Interviewer: The target is a putative glyoxalase/bleomycin resistance protein/dioxygenase from Alphaproteobacteria.

Target sequence: MENADSTPEGYNSITPYFSVVDADRLILFLTAAFGACVIRESRYEDNRIQHARLRIGNSIIMLNESSNDYPANTSQMHLFVNDTDVAYERALKLAAVSKMEPNDRPHGDRMAGIKDPCGNIWWIATHRS

Starting nanobody: QVQLQESGGGLVQAGGSLRLSCKASGITFSDYAMTWYRQAPGKERELVALIVSERLLRTVDSVKGRFTISRDNVQNTVYLEMNNLKPEDTAVYYCNAQLFNSQEDYWGQGTQVTVSS

Predicted complex (target, then binder):
Amino acid sequence: MENADSTPEGYNSITPYFSVVDADRLILFLTAAFGACVIRESRYEDNRIQHARLRIGNSIIMLNESSNDYPANTSQMHLFVNDTDVAYERALKLAAVSKMEPNDRPHGDRMAGIKDPCGNIWWIATHRS
Amino acid sequence: QVQLQESGGGLVQAGGSLRLSCKASGITFSDYAMTWYRQAPGKERELVALIVSERLLRTVDSVKGRFTISRDNVQNTVYLEMNNLKPEDTAVYYCNAQLFNSQEDYWGQGTQVTVSS
């Protein structure tokens, strides 16, 4: 019987970790805008997110509700999606702020940029060719 | 075949209440995030509320405290309870089902809500 690598099945060596104010809002945003799927979550007694893991495409991210011990941060992410225009439109309907409207890049990708409701920047793109 | 069927719309006086339902068939309902949108005449369609689970849901600020979203995974139905309705809530209300970890989604045909002053 094969014992696992030092990295669990389905994970990469690096996993983004978000500490945010209003973690439920970020989870809802990622689900509806980018099709994220919650694969694990735990909560404190007061119902704040203690730890959550989401799958987006082939990648896993982690997040929690920020606290004194885990202060809030903001991040920039590059995300490949099947349709940049769909993801961009959904993000705006979910209170994201536009950073760059969808456009065709010289290298052939279609790309857009948004800031999510928790302040993270997402560069979303669809590879073509 | 996937179908989303909204119901429960109608004409109501300001201050009144309505409960919208959206029954899904042809999908594994628990694998979908459910969202209510609305579109008033001459306006763009806007998000009203979304629900992933009983503990993971939200309504937009303009309807906060008046509208409640819920879902019943046994009956494959998402609900929007609308209280203290105002004329500005007049719109066609659409439900949307989006498959987790995917950009695949489905829309209902919509149900009209008209709030008279």
């Amino acid at each position: 019987m094969e014992n696992a690598d030092s990295t669990p099945e389905g994970y990469n060596s690096i996993t983004p970790y978000f500490s945010v104010v209003d973690a439920d809002r970020l989870i809802l945003f990622l689900t509806a805008a980018f099709g994220a799927c919650v694969i694990r979550e735990s909560r404190y007694e007061d119902n704040r997110i203690q730890h959550a893991r989401l799958r987006i495409g082939n990648s896993i991210i982690m997040l929690n509700e920020s606290s004194n011990d885990y202060p809030a941060n903001t991040s920039q992410m590059h995300l490949f999606v099947n349709d940049t225009d769909v993801a961009y439109e959904r993000a705006l309907k979910l209170a994201a702020v536009s950073k760059m409207e969808p456009n065709d890049r010289p290298h052939g990708d279609r790309m857009a940029g948004i800031k999510d409701p928790c302040g993270n920047i997402w560069w979303i793109a669809t590879h073509r060719s | 075949q996937v179908q989303l069927q909204e119901s429960g719309g109608g004409l109501v006086q300001a201050g009144g209440s309505l409960r919208l339902s959206c029954k899904a068939s042809g999908i594994t309902f628990s694998d979908y995030a459910m969202t209510w949108y609305r579109q008033a005449p001459g306006k763009e369609r806007e998000l009203v509320a979304l629900i992933v689970s009983e503990r993971l849901l939200r309504t937009v600020d303009s309807v906060k405290g008046r509208f409640t979203i819920s879902r019943d995974n046994v009956q494959n139905t998402v609900y929007l309870e609308m209280n203290n309705l105002k004329p500005e809530d007049t719109a066609v209300y659409y439900c949307n089902a989006q498959l987790f970890n995917s950009q695949e989604d489905y829309w209902g045909q919509g149900t009209q809500v008209t709030v008279s002053s």

Designer: The structures and outcomes we discuss are all computed predictions, unverified by measurement.

Interviewer: Numbering each chain sequentially, would you expect R55I with F100Q to help this binder engage the target?

Designer: No, they should hinder engagement, so the starting sequence remains our template. Its Arg55 in CDR2 hydrogen-bonds to target Asn47 and lies against target Arg43 despite their like charges. Its Phe100 in CDR3 rests on target Thr31 and Cys37. The variant has no reliable pose, and neither change can be blamed alone.

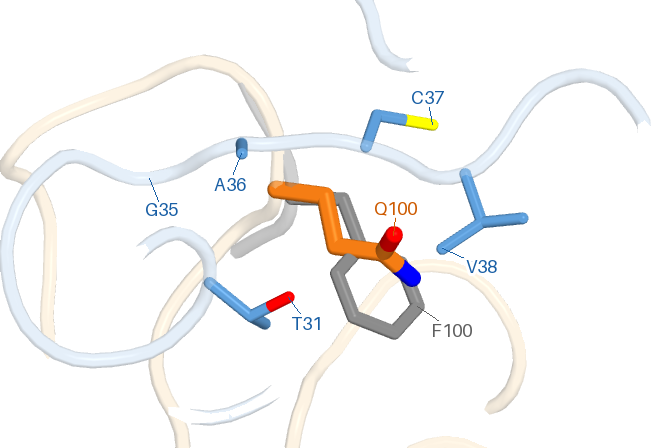
F100Q near target Thr31 and Cys37, with the old side chain gray, the new one orange and target residues blue. Only one of the repeated predictions is pictured each time, with dashes for its possible hydrogen bonds; a bond that most other predictions lack is treated as absent in the text.

Interviewer: Is the design with R58Y and Q98D a stronger binder than the template?

Designer: No, it is predicted to be weaker. Binder Arg58 forms a salt bridge with target Asp22, which tyrosine cannot make. Binder Gln98 hydrogen-bonds to the target's Arg90 and the backbone of its Thr31 and Ala32. Aspartate, shorter and lacking an amide donor, may not sustain that network.

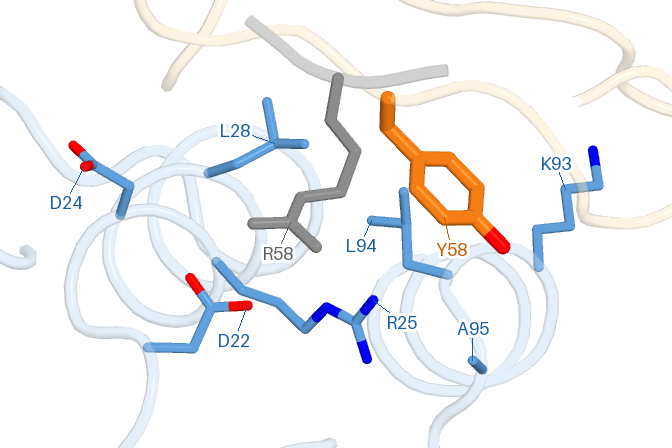
R58Y near target Asp22, Arg25 and Leu28.

Interviewer: Predict the outcome of L56V and D105L on complex formation.

Designer: It is predicted to be strongly disfavoured. Binder Leu56 nestles against target Asp24, Ile27 and Leu28, while binder Asp105 pairs with target Arg90. Valine has less reach, and leucine cannot form the salt bridge, so either could contribute.

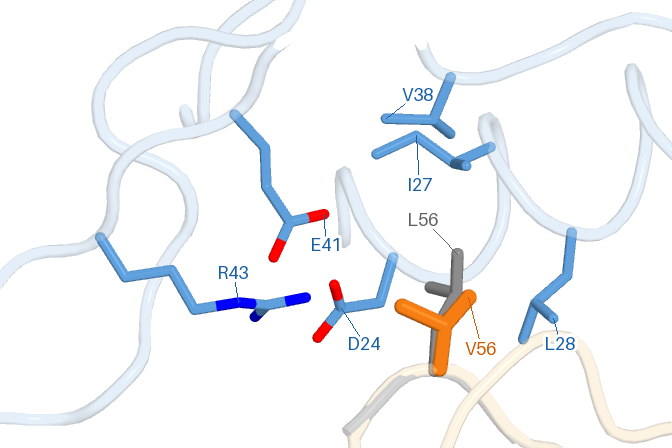
L56V overlaid on the template's pose, near target Asp24, Ile27 and Leu28.

Interviewer: Would Q98D with D105E disrupt binding?

Designer: Yes, modelled binding is severely disrupted. Glutamate keeps the charge that binder Asp105 offers target Arg90, but adds length. That might misplace the salt bridge while the neighbouring hydrogen bonds from binder Gln98 are also disturbed.

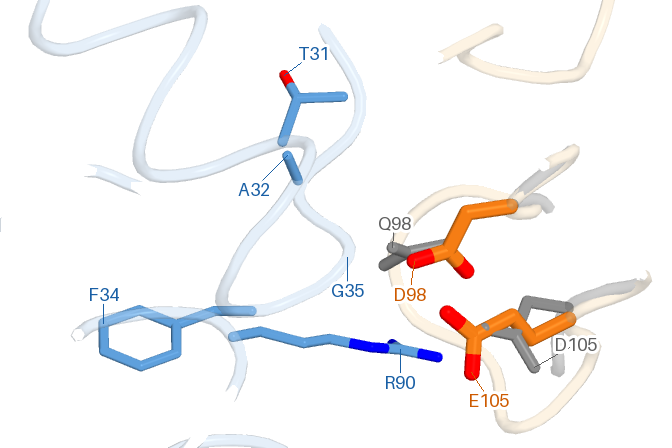
Q98D and D105E overlaid on the template's pose, near target Thr31, Ala32 and Arg90.

Interviewer: Does Q98D with Q103E give better affinity than the template has?

Designer: No, predicted affinity is poorer. Binder Gln103 lies against target Asn82 and Asp83 and hydrogen-bonds to their backbone. Both changes replace a backbone-binding amide with a carboxylate, which cannot donate hydrogen bonds, a plausible cost at either site.

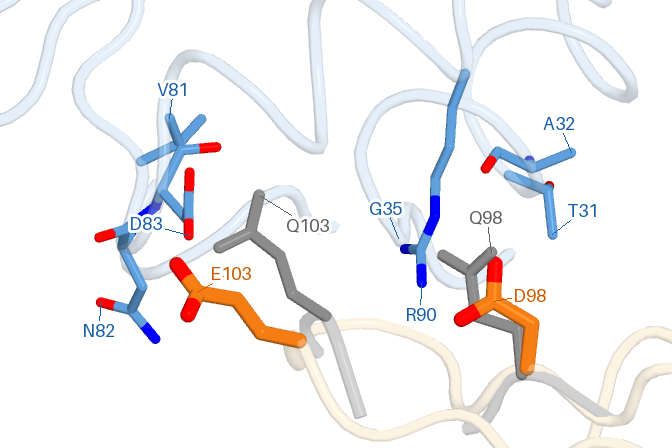
Q103E and Q98D overlaid on the template's pose, near target Thr31, Ala32, Asn82 and Asp83.

Interviewer: Would you expect R58F alone to help engagement?

Designer: No, it should hinder engagement greatly. Binder Arg58 leans on target Arg25 while pairing with target Asp22. Phenylalanine removes the repulsion from the first, but also the attraction to the second. In this template, the ring apparently cannot repay that loss.

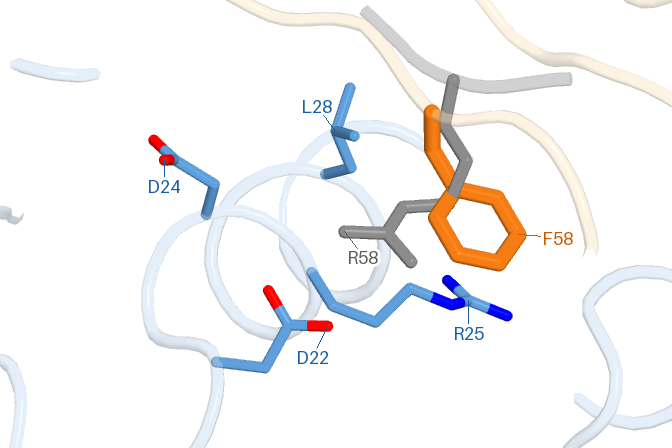
R58F near target Asp22, Arg25 and Leu28.

Interviewer: Is the design with L50P and V52P a stronger binder?

Designer: No, it is predicted to be far weaker. Binder Leu50 and Val52 together cover Leu28, Thr31 and Ala32 on a target helix. Prolines remove backbone hydrogen-bond donors and restrict the chain, so they may distort CDR2 as well as spoil this packing.

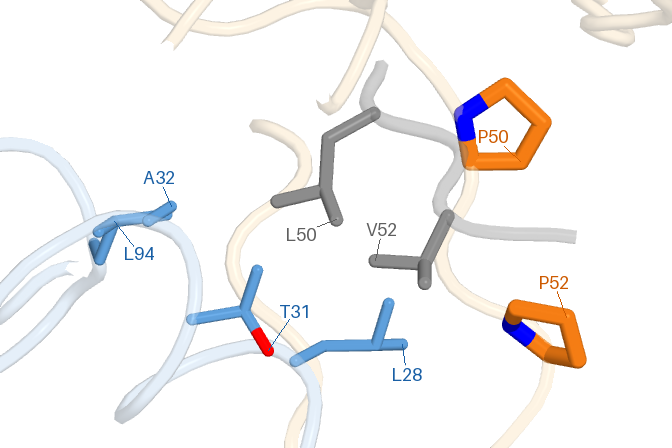
L50P and V52P overlaid on the template's pose, near target Leu28, Thr31 and Ala32.

Interviewer: What do you predict for complex formation with Q103E alone?

Designer: It should be strongly disfavoured. Binder Gln103 offers a neutral amide to the target backbone at Asn82 and Asp83. Glutamate probably suffers from losing that donor and bringing negative charge close to the aspartate.

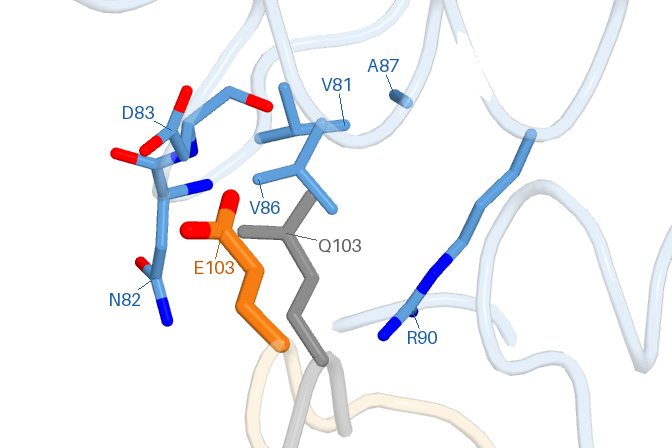
Q103E overlaid on the template's pose, near target Asn82, Asp83 and Arg90.

Interviewer: Would V52I disrupt binding?

Designer: No, it enhances predicted binding, and this design becomes the template. Binder Ile52 touches target Leu28 and Thr31, just as valine does. Its extra carbon may fill the space against the helix better while keeping the branched, hydrophobic shape.

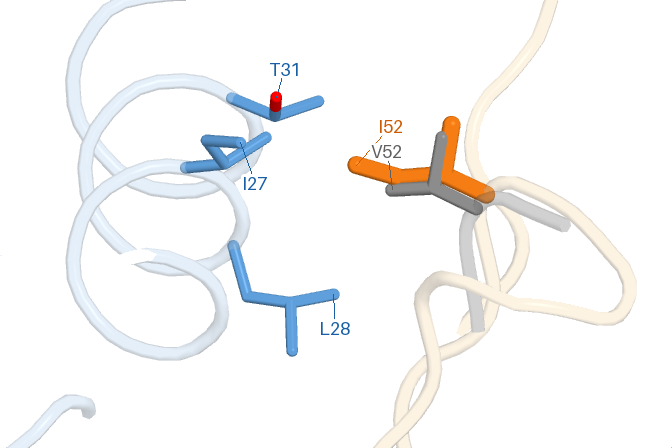
V52I near target Ile27, Leu28 and Thr31.

Interviewer: Does R58F with F100Y give better affinity than this template has?

Designer: Yes, far better predicted affinity, and both changes are carried forward. Binder Phe58 gives up the salt bridge to target Asp22 but lies against target Arg25, without charge repulsion, and reaches target Leu28. Binder Tyr100 keeps the ring's contacts with target Thr31 and Cys37. Elsewhere, binder Gln103 gains contact with target Val86, and binder Asn101 loses its hydrogen bond to the backbone of target Gly57. Since R58F alone fares badly in the starting sequence, its effect may depend on the binder's Ile52, Tyr100 or both.

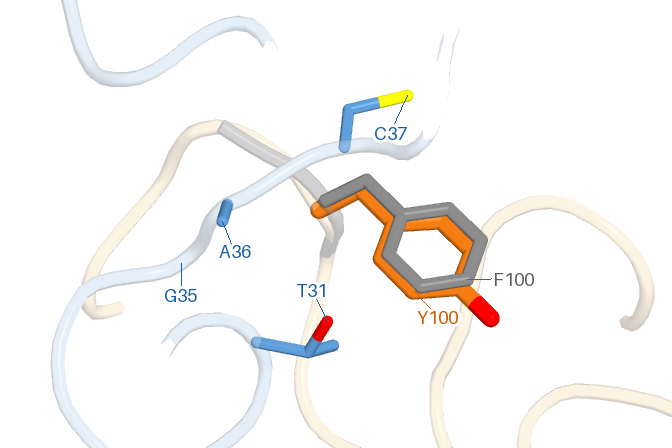
F100Y near target Thr31 and Cys37.

Interviewer: Would you expect Y100F with D105Y to help engagement?

Designer: No, they should hinder it greatly. The binder ring facing target Thr31 and Cys37 loses its hydroxyl, and binder position 105 loses the charge that pairs with target Arg90. The missing salt bridge is a plausible cause, though the hydroxyl may matter too.

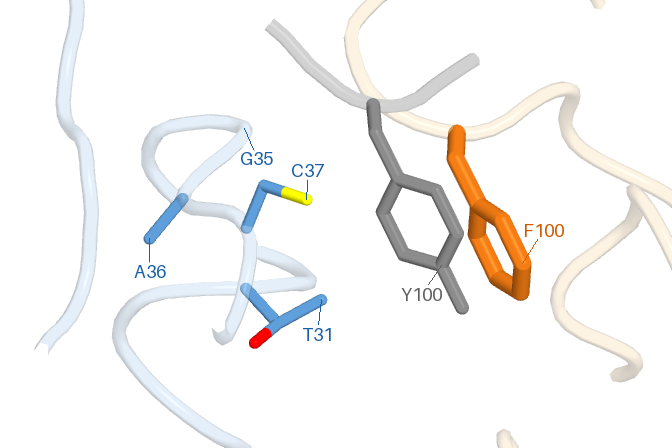
Y100F near target Thr31 and Cys37.

Interviewer: Is the design with L57I and Q103E a stronger binder?

Designer: No, it is modelled as weaker. Binder residue 57 only grazes target Leu28 either way. Binder Glu103 keeps its contact with target Val86 and its backbone hydrogen bond to target Arg90, but loses hold of target Asp83, consistent with charge repulsion. Other contacts shift too, with binder Gln98 losing some grip on target Thr31 and Ala32.

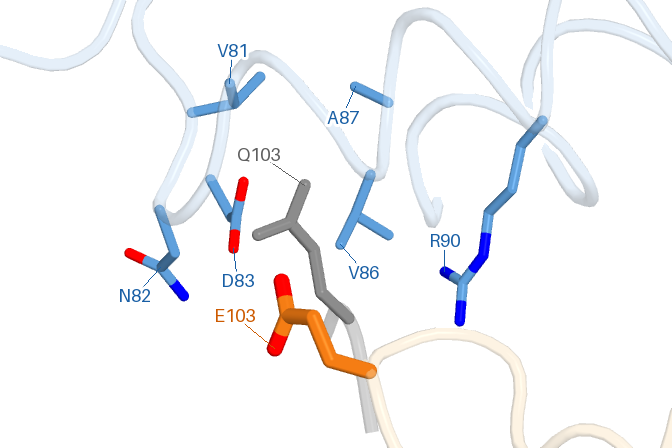
Q103E near target Asp83, Val86 and Arg90.

Interviewer: Predict the outcome of L99N on complex formation.

Designer: It is predicted to be strongly disfavoured. Binder Leu99 has no consistent contact with the target, and the variant cannot be placed reliably, so contacts don't explain this. Perhaps leucine supports the shape of CDR3.

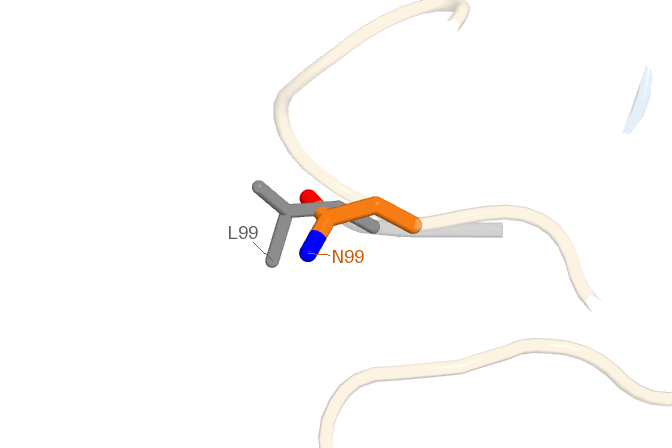
L99N, with no target residue close enough to be drawn.

Interviewer: Would L50R with N101K disrupt binding?

Designer: Yes, severe disruption is expected. Binder Leu50 sits on target Leu28 and Ala32, a nonpolar patch probably ill suited to arginine's charge. Binder Asn101 bonds to target Gly35 backbone to backbone, which lysine could preserve in principle, although it might reshape the loop.

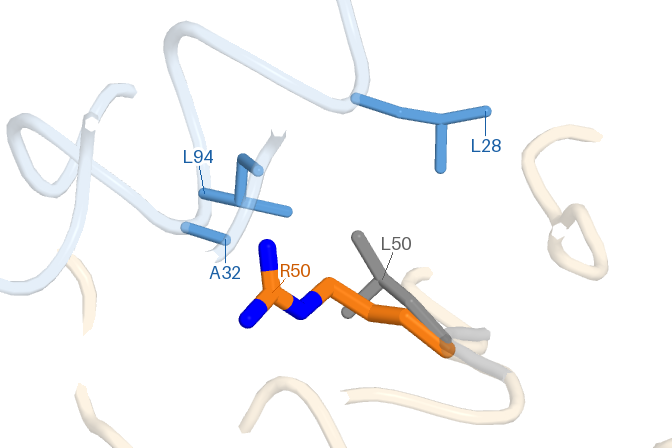
L50R overlaid on the template's pose, near target Leu28, Ala32 and Leu94.

Interviewer: Does L57I alone give better affinity?

Designer: No, computed affinity is poorer. Binder Ile57, like leucine, merely brushes target Leu28. Binder Phe58 gains contact with target Leu94, but binder Gln98 loses its hydrogen bond to the target's Thr31 backbone and its packing against Ala32. The cost therefore seems indirect, and may also contribute when this change accompanies Q103E.

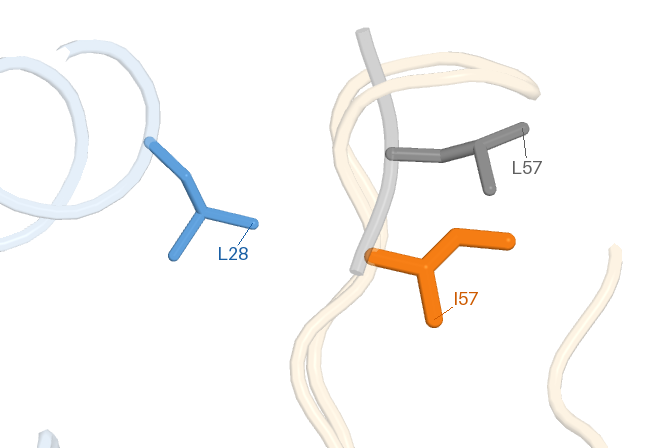
L57I near target Leu28.

Interviewer: Which design comes out best overall?

Designer: The one carrying V52I, R58F and F100Y. It is predicted to bind far better than the start, with moderate confidence in its interface.

Final sequence: QVQLQESGGGLVQAGGSLRLSCKASGITFSDYAMTWYRQAPGKERELVALIISERLLFTVDSVKGRFTISRDNVQNTVYLEMNNLKPEDTAVYYCNAQLYNSQEDYWGQGTQVTVSS

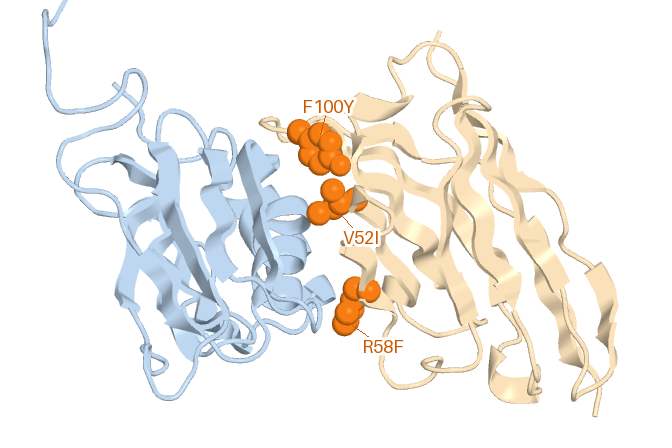
The final complex, with the target pale blue, the binder pale orange and the side chains from V52I, R58F and F100Y as orange spheres.

Interviewer: What does this target want from a binder?

Designer: The predictions favour hydrophobic cover for the target helix around Leu28, supplied by binder Leu50, Ile52 and Leu56. They favour aromatic rings at binder positions 58 and 100, though Phe58 succeeds only alongside Ile52 and Tyr100 among these designs. In CDR3, they favour neutral amides at Gln98 and Gln103 to bond with the target backbone, and Asp105 to pair with target Arg90.

They argue against prolines at binder positions 50 and 52, charge on the nonpolar patch, and acids at 98 or 103, although much of that evidence comes from paired changes. They also favour keeping binder Leu57 and Leu99, which seem to matter despite having little contact with the target.